# Side-chain changes in a minibinder for a MarR-family regulator

The target is a MarR-family DNA-binding transcriptional regulator from Allokutzneria, or possibly one domain of it. The site considered here combines a helical surface, neighbouring strands and an arginine-rich loop.

Target sequence: MIMIVANSRDELVDQVLAAGRRLAAAAVALHSAVADKQGLSPVEEKALELLENSGALTPGELSRRCGLAPASITGLINRLEEKGFARRNPHPQDRRRLLVEVRRDRRQGADILLKDYLDSVAELCADYDDTTLRAIVEFTDEVARRQREAADKLAR

Starting binder, 64 residues: MPKDMTWEEYLEEFDKRLDRNEKILEEIAKKYGEGSPEYKEMLRFLQNLYVDYNFVYEEYEAEQ

Folding the sequences together gives this model.
Amino acid sequence: MIMIVANSRDELVDQVLAAGRRLAAAAVALHSAVADKQGLSPVEEKALELLENSGALTPGELSRRCGLAPASITGLINRLEEKGFARRNPHPQDRRRLLVEVRRDRRQGADILLKDYLDSVAELCADYDDTTLRAIVEFTDEVARRQREAADKLAR
Amino acid sequence: MPKDMTWEEYLEEFDKRLDRNEKILEEIAKKYGEGSPEYKEMLRFLQNLYVDYNFVYEEYEAEQ
Repeated sequence: MIMIVANSRDELVDQVLAAGRRLAAAAVALHSAVADKQGLSPVEEKALELLENSGALTPGELSRRCGLAPASITGLINRLEEKGFARRNPHPQDRRRLLVEVRRDRRQGADILLKDYLDSVAELCADYDDTTLRAIVEFTDEVARRQREAADKLAR
Repeated sequence: MPKDMTWEEYLEEFDKRLDRNEKILEEIAKKYGEGSPEYKEMLRFLQNLYVDYNFVYEEYEAEQ
């Protein structure tokens, strides 16, 4: 009995970690599907990620980080602006130089595409009592915090 | 870039090109208004020239 209980807990922890990996993979697939529905190419998605993480960038900085030739970056910026995901603003030091930045309302479009999914998760929550839901929130928040710290450490 | 120019000379010629197009935009604003399709089209063209200017400016800076 005691040996079975000890192995059962280790197996449950392994199952928690495996479930986390499956959720992460599903999240990547969902994010990619949302980007596709928004009409974003892979390079456009990469550019927006860079802008979200780095803040406003010059066309040259964006070109170098995306691995695009200068001839390609004007088209990229134009497409992102036409699609409503980015805008050009004057550089503080020189009005003829530009900064490209993400439009702050970008996230709202993704939420509209995700409405049915989010509603279904909310309906799933009805299967759990408040104590269980609070535990899920606390665990999920703490794991997310640890993931951000690990990512920051690896980026150093 | 023309083979017989420095990046500094090319940047100066680009500045002059921008000056001319900015004046055209001002004249379009006076004639058609800033809400007009003509103004919006010229503004987009000028904004694309500013992107090209950025790359010329960076080559000039790299030589300094």

Every structure and outcome below comes from a predictive model, and binding was never measured. Each variant is built on the best design so far and compared with it. The starting binder has no dependable placement on the target, so its residues cannot be assigned contacts.

## L18E, E22D and N54E

Acidic side chains replace the binder's Leu18 and Glu22 in helix 1 and Asn54 in helix 2, none with a known partner. The variant underperforms in silico. Its placement stays uncertain, leaving no contacts to explain the decline.

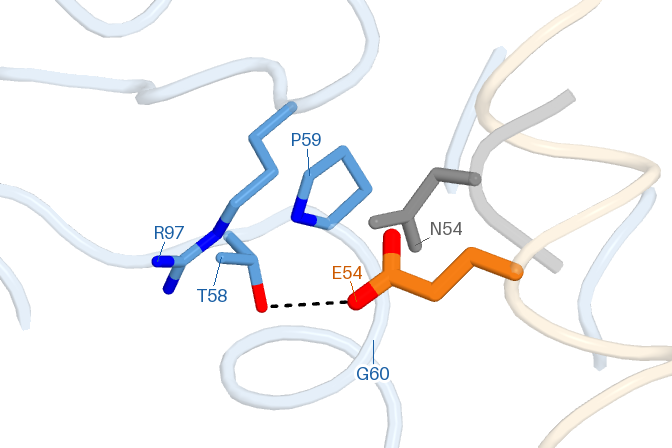
N54E near target Thr58, Pro59, Gly60 and Arg97, with the old side chain gray, the new one orange and target residues blue. Here and below, any dashes link polar atoms that lie close in one sampled model; a bond that most other predictions lack is treated as absent in the text.

## E22N, R44F and E58H

Three charged binder residues give way: Glu22 in helix 1, and Arg44 and Glu58 in helix 2. A weaker binder is expected. With no settled pose, the loss cannot be traced to any one change.

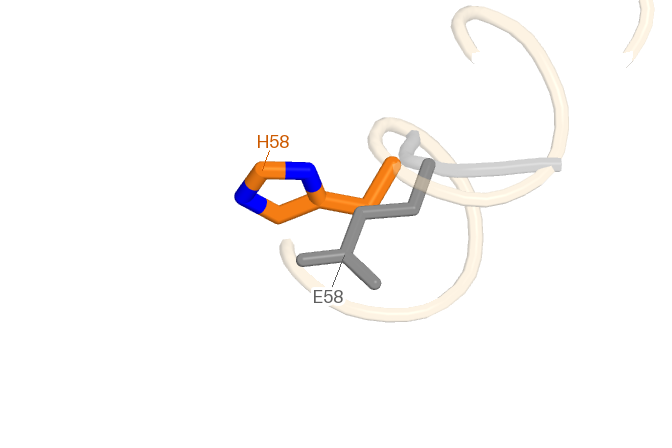
E58H, with the old binder laid onto the new pose and no target residue close enough to draw.

## R44Q, F55Y and E58Y

In binder helix 2, Arg44 and Glu58 lose their charges and Phe55 gains a hydroxyl. This combination also underperforms in silico, and the model still cannot place the binder.

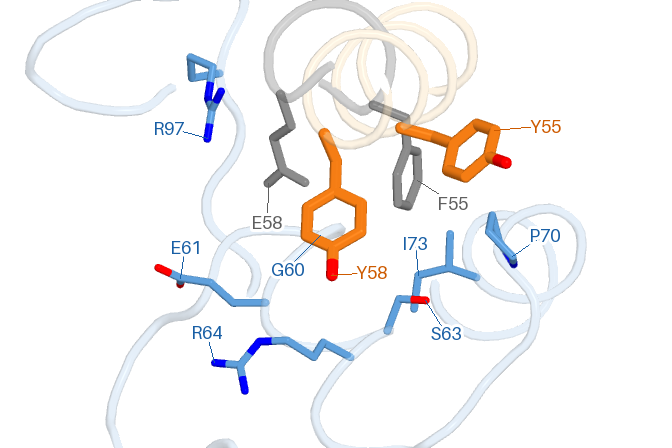
F55Y and E58Y near target Gly60, Arg64, Pro70, Ile73 and Arg97.

## D19K

The charge of binder Asp19, in helix 1, is reversed. The variant is expected to bind more weakly. Lysine might be unwelcome near an arginine-rich loop, but no reliable pose supports that inference.

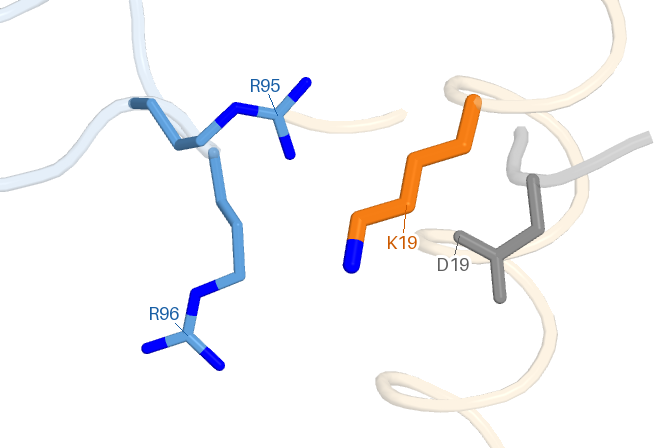
D19K near target Arg95 and Arg96.

## Q47M and Y50H

In binder helix 2, Gln47 becomes a nonpolar methionine and Tyr50 a smaller histidine. The pair underperforms in silico and yields no trustworthy interface.

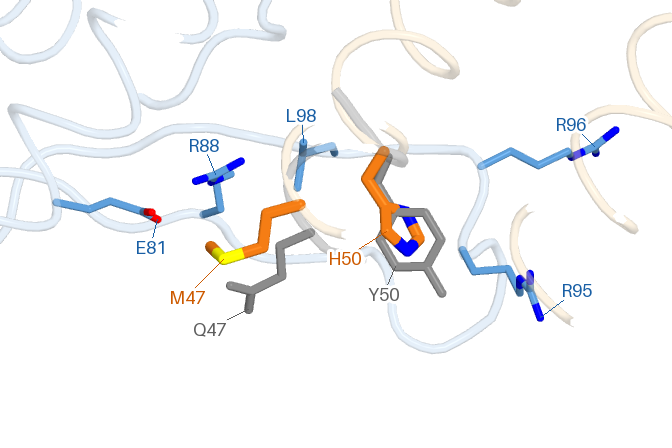
Q47M and Y50H near target Glu81, Arg88, Arg95, Arg96 and Leu98.

## R44G and Y50K

Binder Arg44 loses its side chain, while Tyr50 takes on a positive charge. The variant performs about equally in silico. Its position remains unresolved, and the starting design is retained.

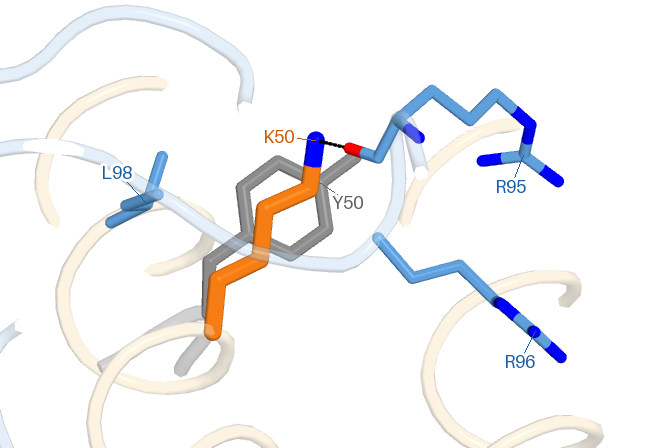
Y50K near target Arg95, Arg96 and Leu98.

## D15Q and E58R

Binder Asp15 in helix 1 is neutralized and Glu58 in helix 2 becomes positive. Binding is expected to weaken. Added positive charge may suit this basic site poorly, although the pose is too uncertain to tell.

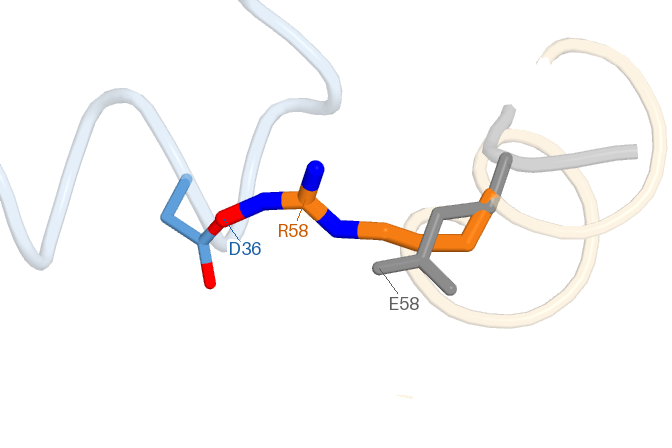
E58R near target Asp36, with the old binder laid onto the new pose.

## D19W

A large aromatic group replaces binder Asp19. The variant underperforms in silico, again without a firm pose. Both replacements of this aspartate fare worse, suggesting that its acidity may be useful.

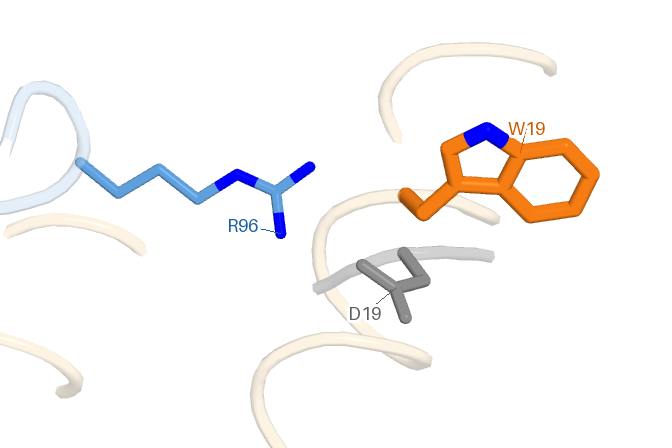
D19W near target Arg96.

## R44F and Y50W

Binder Arg44 and Tyr50 become phenylalanine and tryptophan, adding aromatic surface to helix 2. The result is expected to be a weaker binder, with no defined interface to show why.

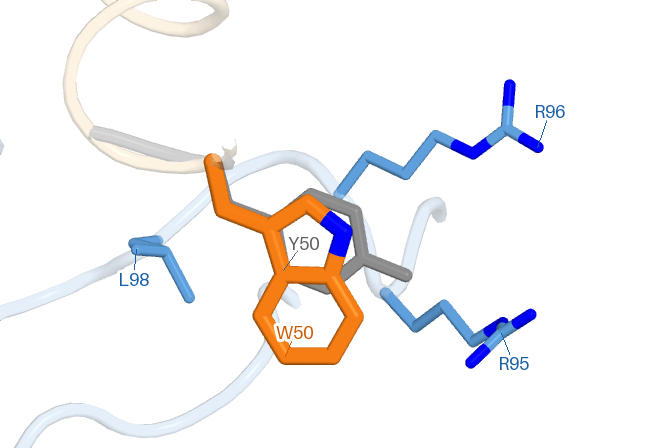
Y50W near target Arg95, Arg96 and Leu98.

## L18Y and N48W

Larger aromatic residues replace binder Leu18 in helix 1 and Asn48 in helix 2. In silico, the variant underperforms the starting design, and its placement remains doubtful.

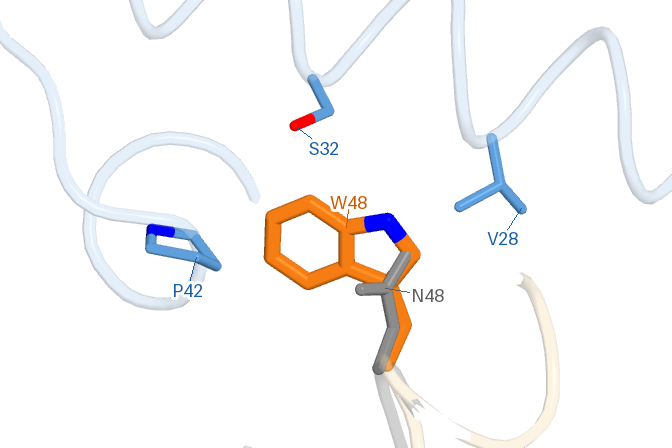
N48W near target Val28, Ser32 and Pro42, with the old binder laid onto the new pose.

## V51N and N54S

In binder helix 2, Val51 becomes polar and Asn54 shrinks to serine. Weaker binding is expected. No credible pose emerges, and the two effects cannot be separated.

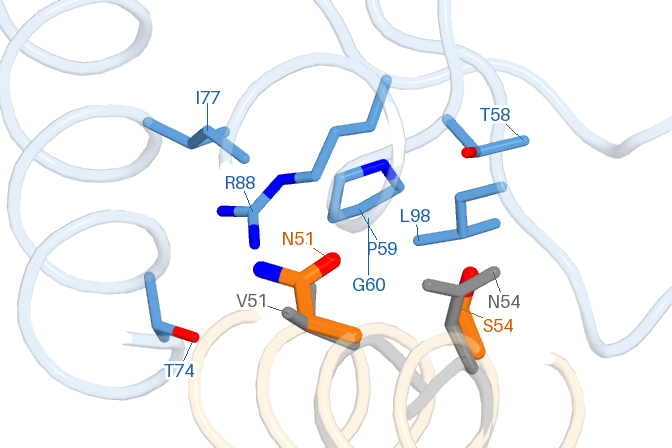
V51N and N54S near target Pro59, Thr74, Ile77, Arg88 and Leu98.

## Y50H, N54S and F55L

Binder Tyr50, Asn54 and Phe55, all without assignable contacts, each become smaller. The variant outperforms the starting design in silico, and all three changes are carried forward.

The binder now has a defined pose. Its His50 hydrogen-bonds to the backbone of target Arg96 and rests against Arg96 and Leu98. Binder Ser54 lies against target Pro59 and Arg97 and hydrogen-bonds to the Leu98 backbone, while binder Leu55 meets the nonpolar patch of target Pro59, Pro70 and Ile73. Smaller side chains plausibly let helix 2 approach closely enough to reach the target backbone. Y50H and N54S each appeared in an earlier losing variant, and F55L is never tested alone, so the credit belongs to the combination.

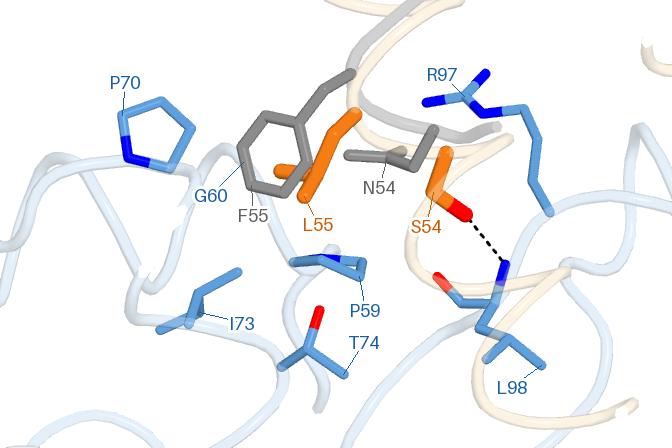
F55L and N54S near target Pro59, Pro70, Ile73, Arg97 and Leu98.

## L18E, L55W and E58L

Binder Leu18, which leans on target Arg96, becomes glutamate, and Leu55, on the nonpolar patch, becomes tryptophan. Leucine replaces binder Glu58, which hydrogen-bonds to target Thr58 and the Gly60 backbone and forms salt bridges with Arg64 and Arg97.

The variant is expected to be a far weaker binder than the best design so far, and the defined pose disappears. Tryptophan may crowd the patch, and leucine cannot supply the polar bonds of glutamate, but no single change is isolated.

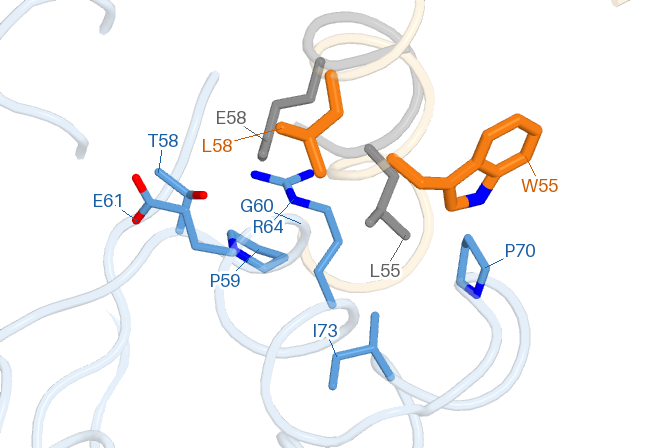
E58L and L55W near target Thr58, Pro59, Gly60, Arg64, Pro70 and Ile73, with the variant laid onto the earlier design's pose.

## S54E

Glutamate replaces binder Ser54, which sits against target Pro59 and Arg97 and bonds to the Leu98 backbone. The variant underperforms in silico and loses its reliable placement. Although an arginine is nearby, the space probably suits a small hydroxyl better than a long, charged side chain.

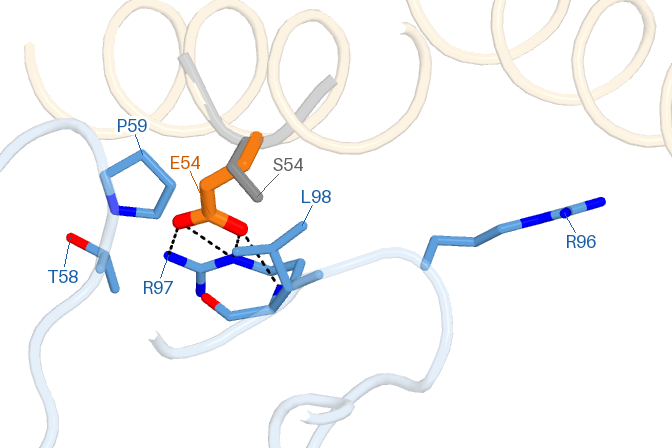
S54E near target Thr58, Pro59, Arg96, Arg97 and Leu98.

## R44H and S54D

Histidine replaces binder Arg44, which forms salt bridges with target Glu81 and Glu82 while lying near the like-charged Arg88. Binder Ser54, bonded to the target's Leu98 backbone, becomes aspartate.

This variant is expected to bind more weakly, and its pose is uncertain. Aspartate may be hard to bury at position 54, consistent with the glutamate result, though losing the arginine's salt bridges could also be responsible.

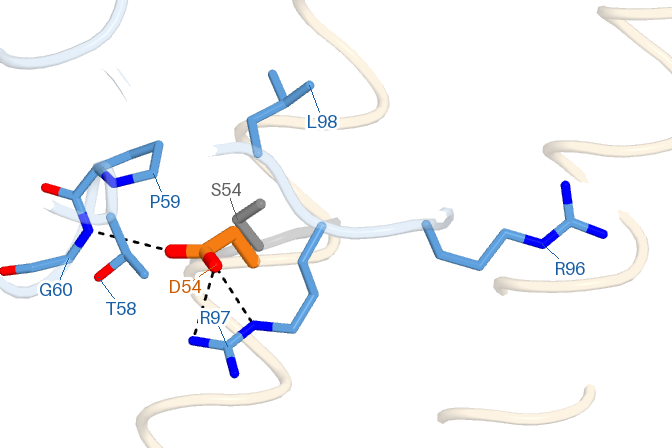
S54D near target Pro59, Gly60, Arg97 and Leu98.

## V51R

Binder Val51, nestled among target Pro59, Thr74, Ile77 and Leu98, becomes arginine. The variant underperforms by a wide margin in silico and cannot be placed reliably. A long, positive side chain likely fits badly in this mostly nonpolar pocket, close to target Arg88.

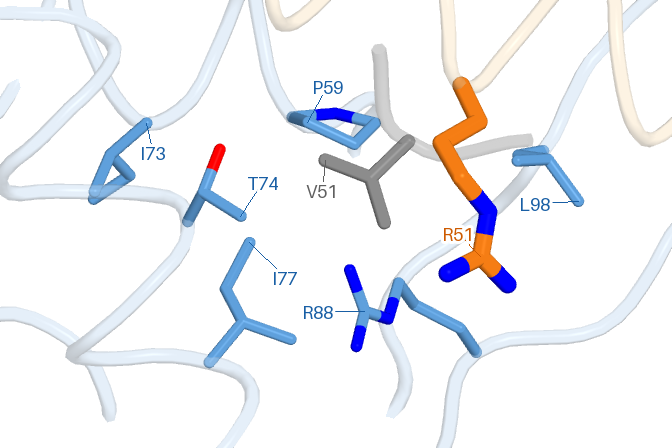
V51R near target Pro59, Thr74, Ile77, Arg88 and Leu98.

## V51I

Isoleucine extends binder Val51 by one carbon within the same pocket. A weaker binder is expected, and the pose again becomes uncertain. Since the side chain stays nonpolar and branched, the likely limit is space.

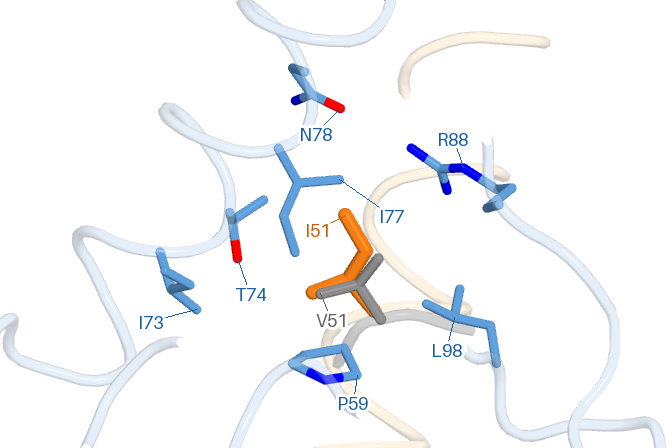
V51I near target Pro59, Ile73, Thr74, Ile77 and Leu98.

## Q47M and V51T

Methionine replaces binder Gln47, which only grazes target Glu81, Arg88 and Leu98. Threonine replaces binder Val51 in the pocket beside target Pro59 and Thr74. The variant outperforms the best design so far in silico, and both changes are kept.

Binder Met47 lies against target Arg88 and Leu98. Binder Thr51 still meets target Pro59 and Thr74, gives up Ile77 and Leu98, and hydrogen-bonds to Arg88. Elsewhere, binder Asp19 gains a salt bridge with target Arg96, and target Asn78 gains contact with binder Arg44 but loses its hydrogen bond to binder Asn48.

Threonine may suit the pocket because it adds a hydroxyl while keeping valine's size and branching, which the earlier asparagine did not preserve. Neither change is isolated, however, and Q47M also appeared in a losing variant.

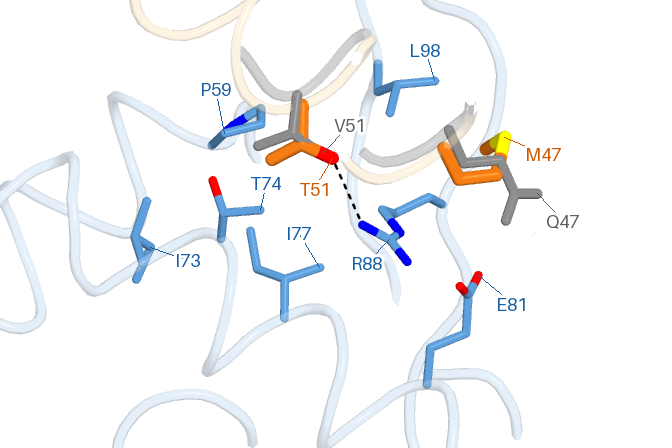
V51T and Q47M near target Pro59, Thr74, Glu81, Arg88 and Leu98.

## Y10F

Binder Tyr10, in helix 1, has no persistent contact with the target and here loses its hydroxyl. The variant is expected to be a much stronger binder, and the change is kept.

Phe10 has no lasting target contact either, but the interface shifts. Binder Leu11 and Phe14 now rest on target Arg96, and binder Asp15 forms a salt bridge with target Arg95. Target Arg96 loses its salt bridge to binder Asp19 and its packing against binder His50 and Tyr53. The effect appears indirect: removing the hydroxyl may alter how the binder's helices fit together and so present helix 1 better to the loop.

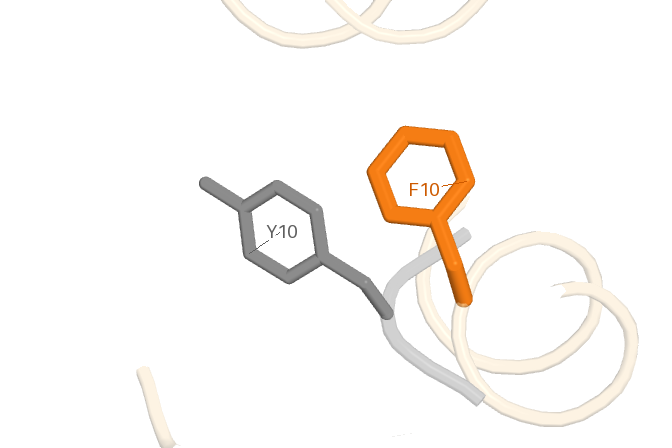
Y10F, with no target residue close enough to draw.

## What this target wants from a binder

The best design overall carries Y10F, Q47M, Y50H, V51T, N54S and F55L. It far outperforms the starting design in silico, and its interface is predicted with confidence.

Final binder: MPKDMTWEEFLEEFDKRLDRNEKILEEIAKKYGEGSPEYKEMLRFLMNLHTDYSLVYEEYEAEQ

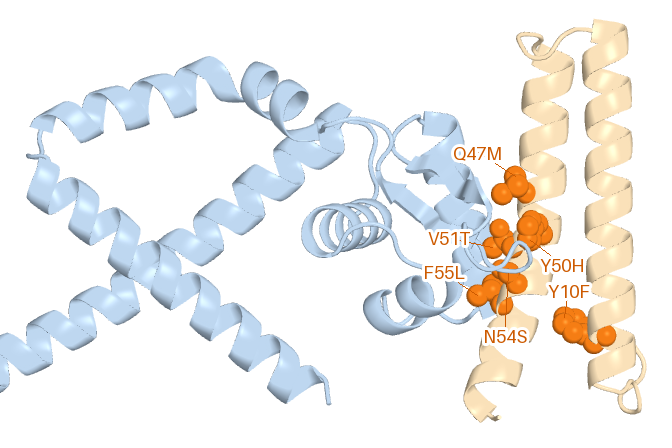
The final complex, with the target pale blue, the binder pale orange and side chains that differ from the start as orange spheres.

The predictions favor a compact centre on binder helix 2. Thr51 fits against target Pro59 and Thr74 while bonding to Arg88, Leu55 covers target Pro59, Pro70 and Ile73, and Met47 lies on target Arg88 and Leu98. Binder His50 bonds to the backbone of target Arg95 and Arg96. A small, neutral serine is favored at binder position 54, although it is not among the final design's contacts.

Polar groups surround this centre. Binder Arg44 pairs with target Glu82, Asn48 bonds to target Asn78 and Arg88, and Asp52 to target Thr74. Further along, binder Tyr57 bonds to target Asp94, Glu58 to target Thr58 and the Gly60 backbone, and Glu61 pairs with target Arg97 despite lying near Asp94.

On helix 1, the predictions favor nonpolar Leu11, Phe14 and Leu18 against target Arg96, acidic Asp15 and Asp19 toward target Arg95, and phenylalanine at position 10, away from the interface. Many of these interface residues are supported by modelled contacts rather than individual tests.

The predictions disfavor side chains larger than valine at binder position 51, acids at 54, and lysine or tryptophan at 19. Less certainly, since those changes came in groups, they also argue against bulky aromatics at 55 and against giving up the glutamate at 58.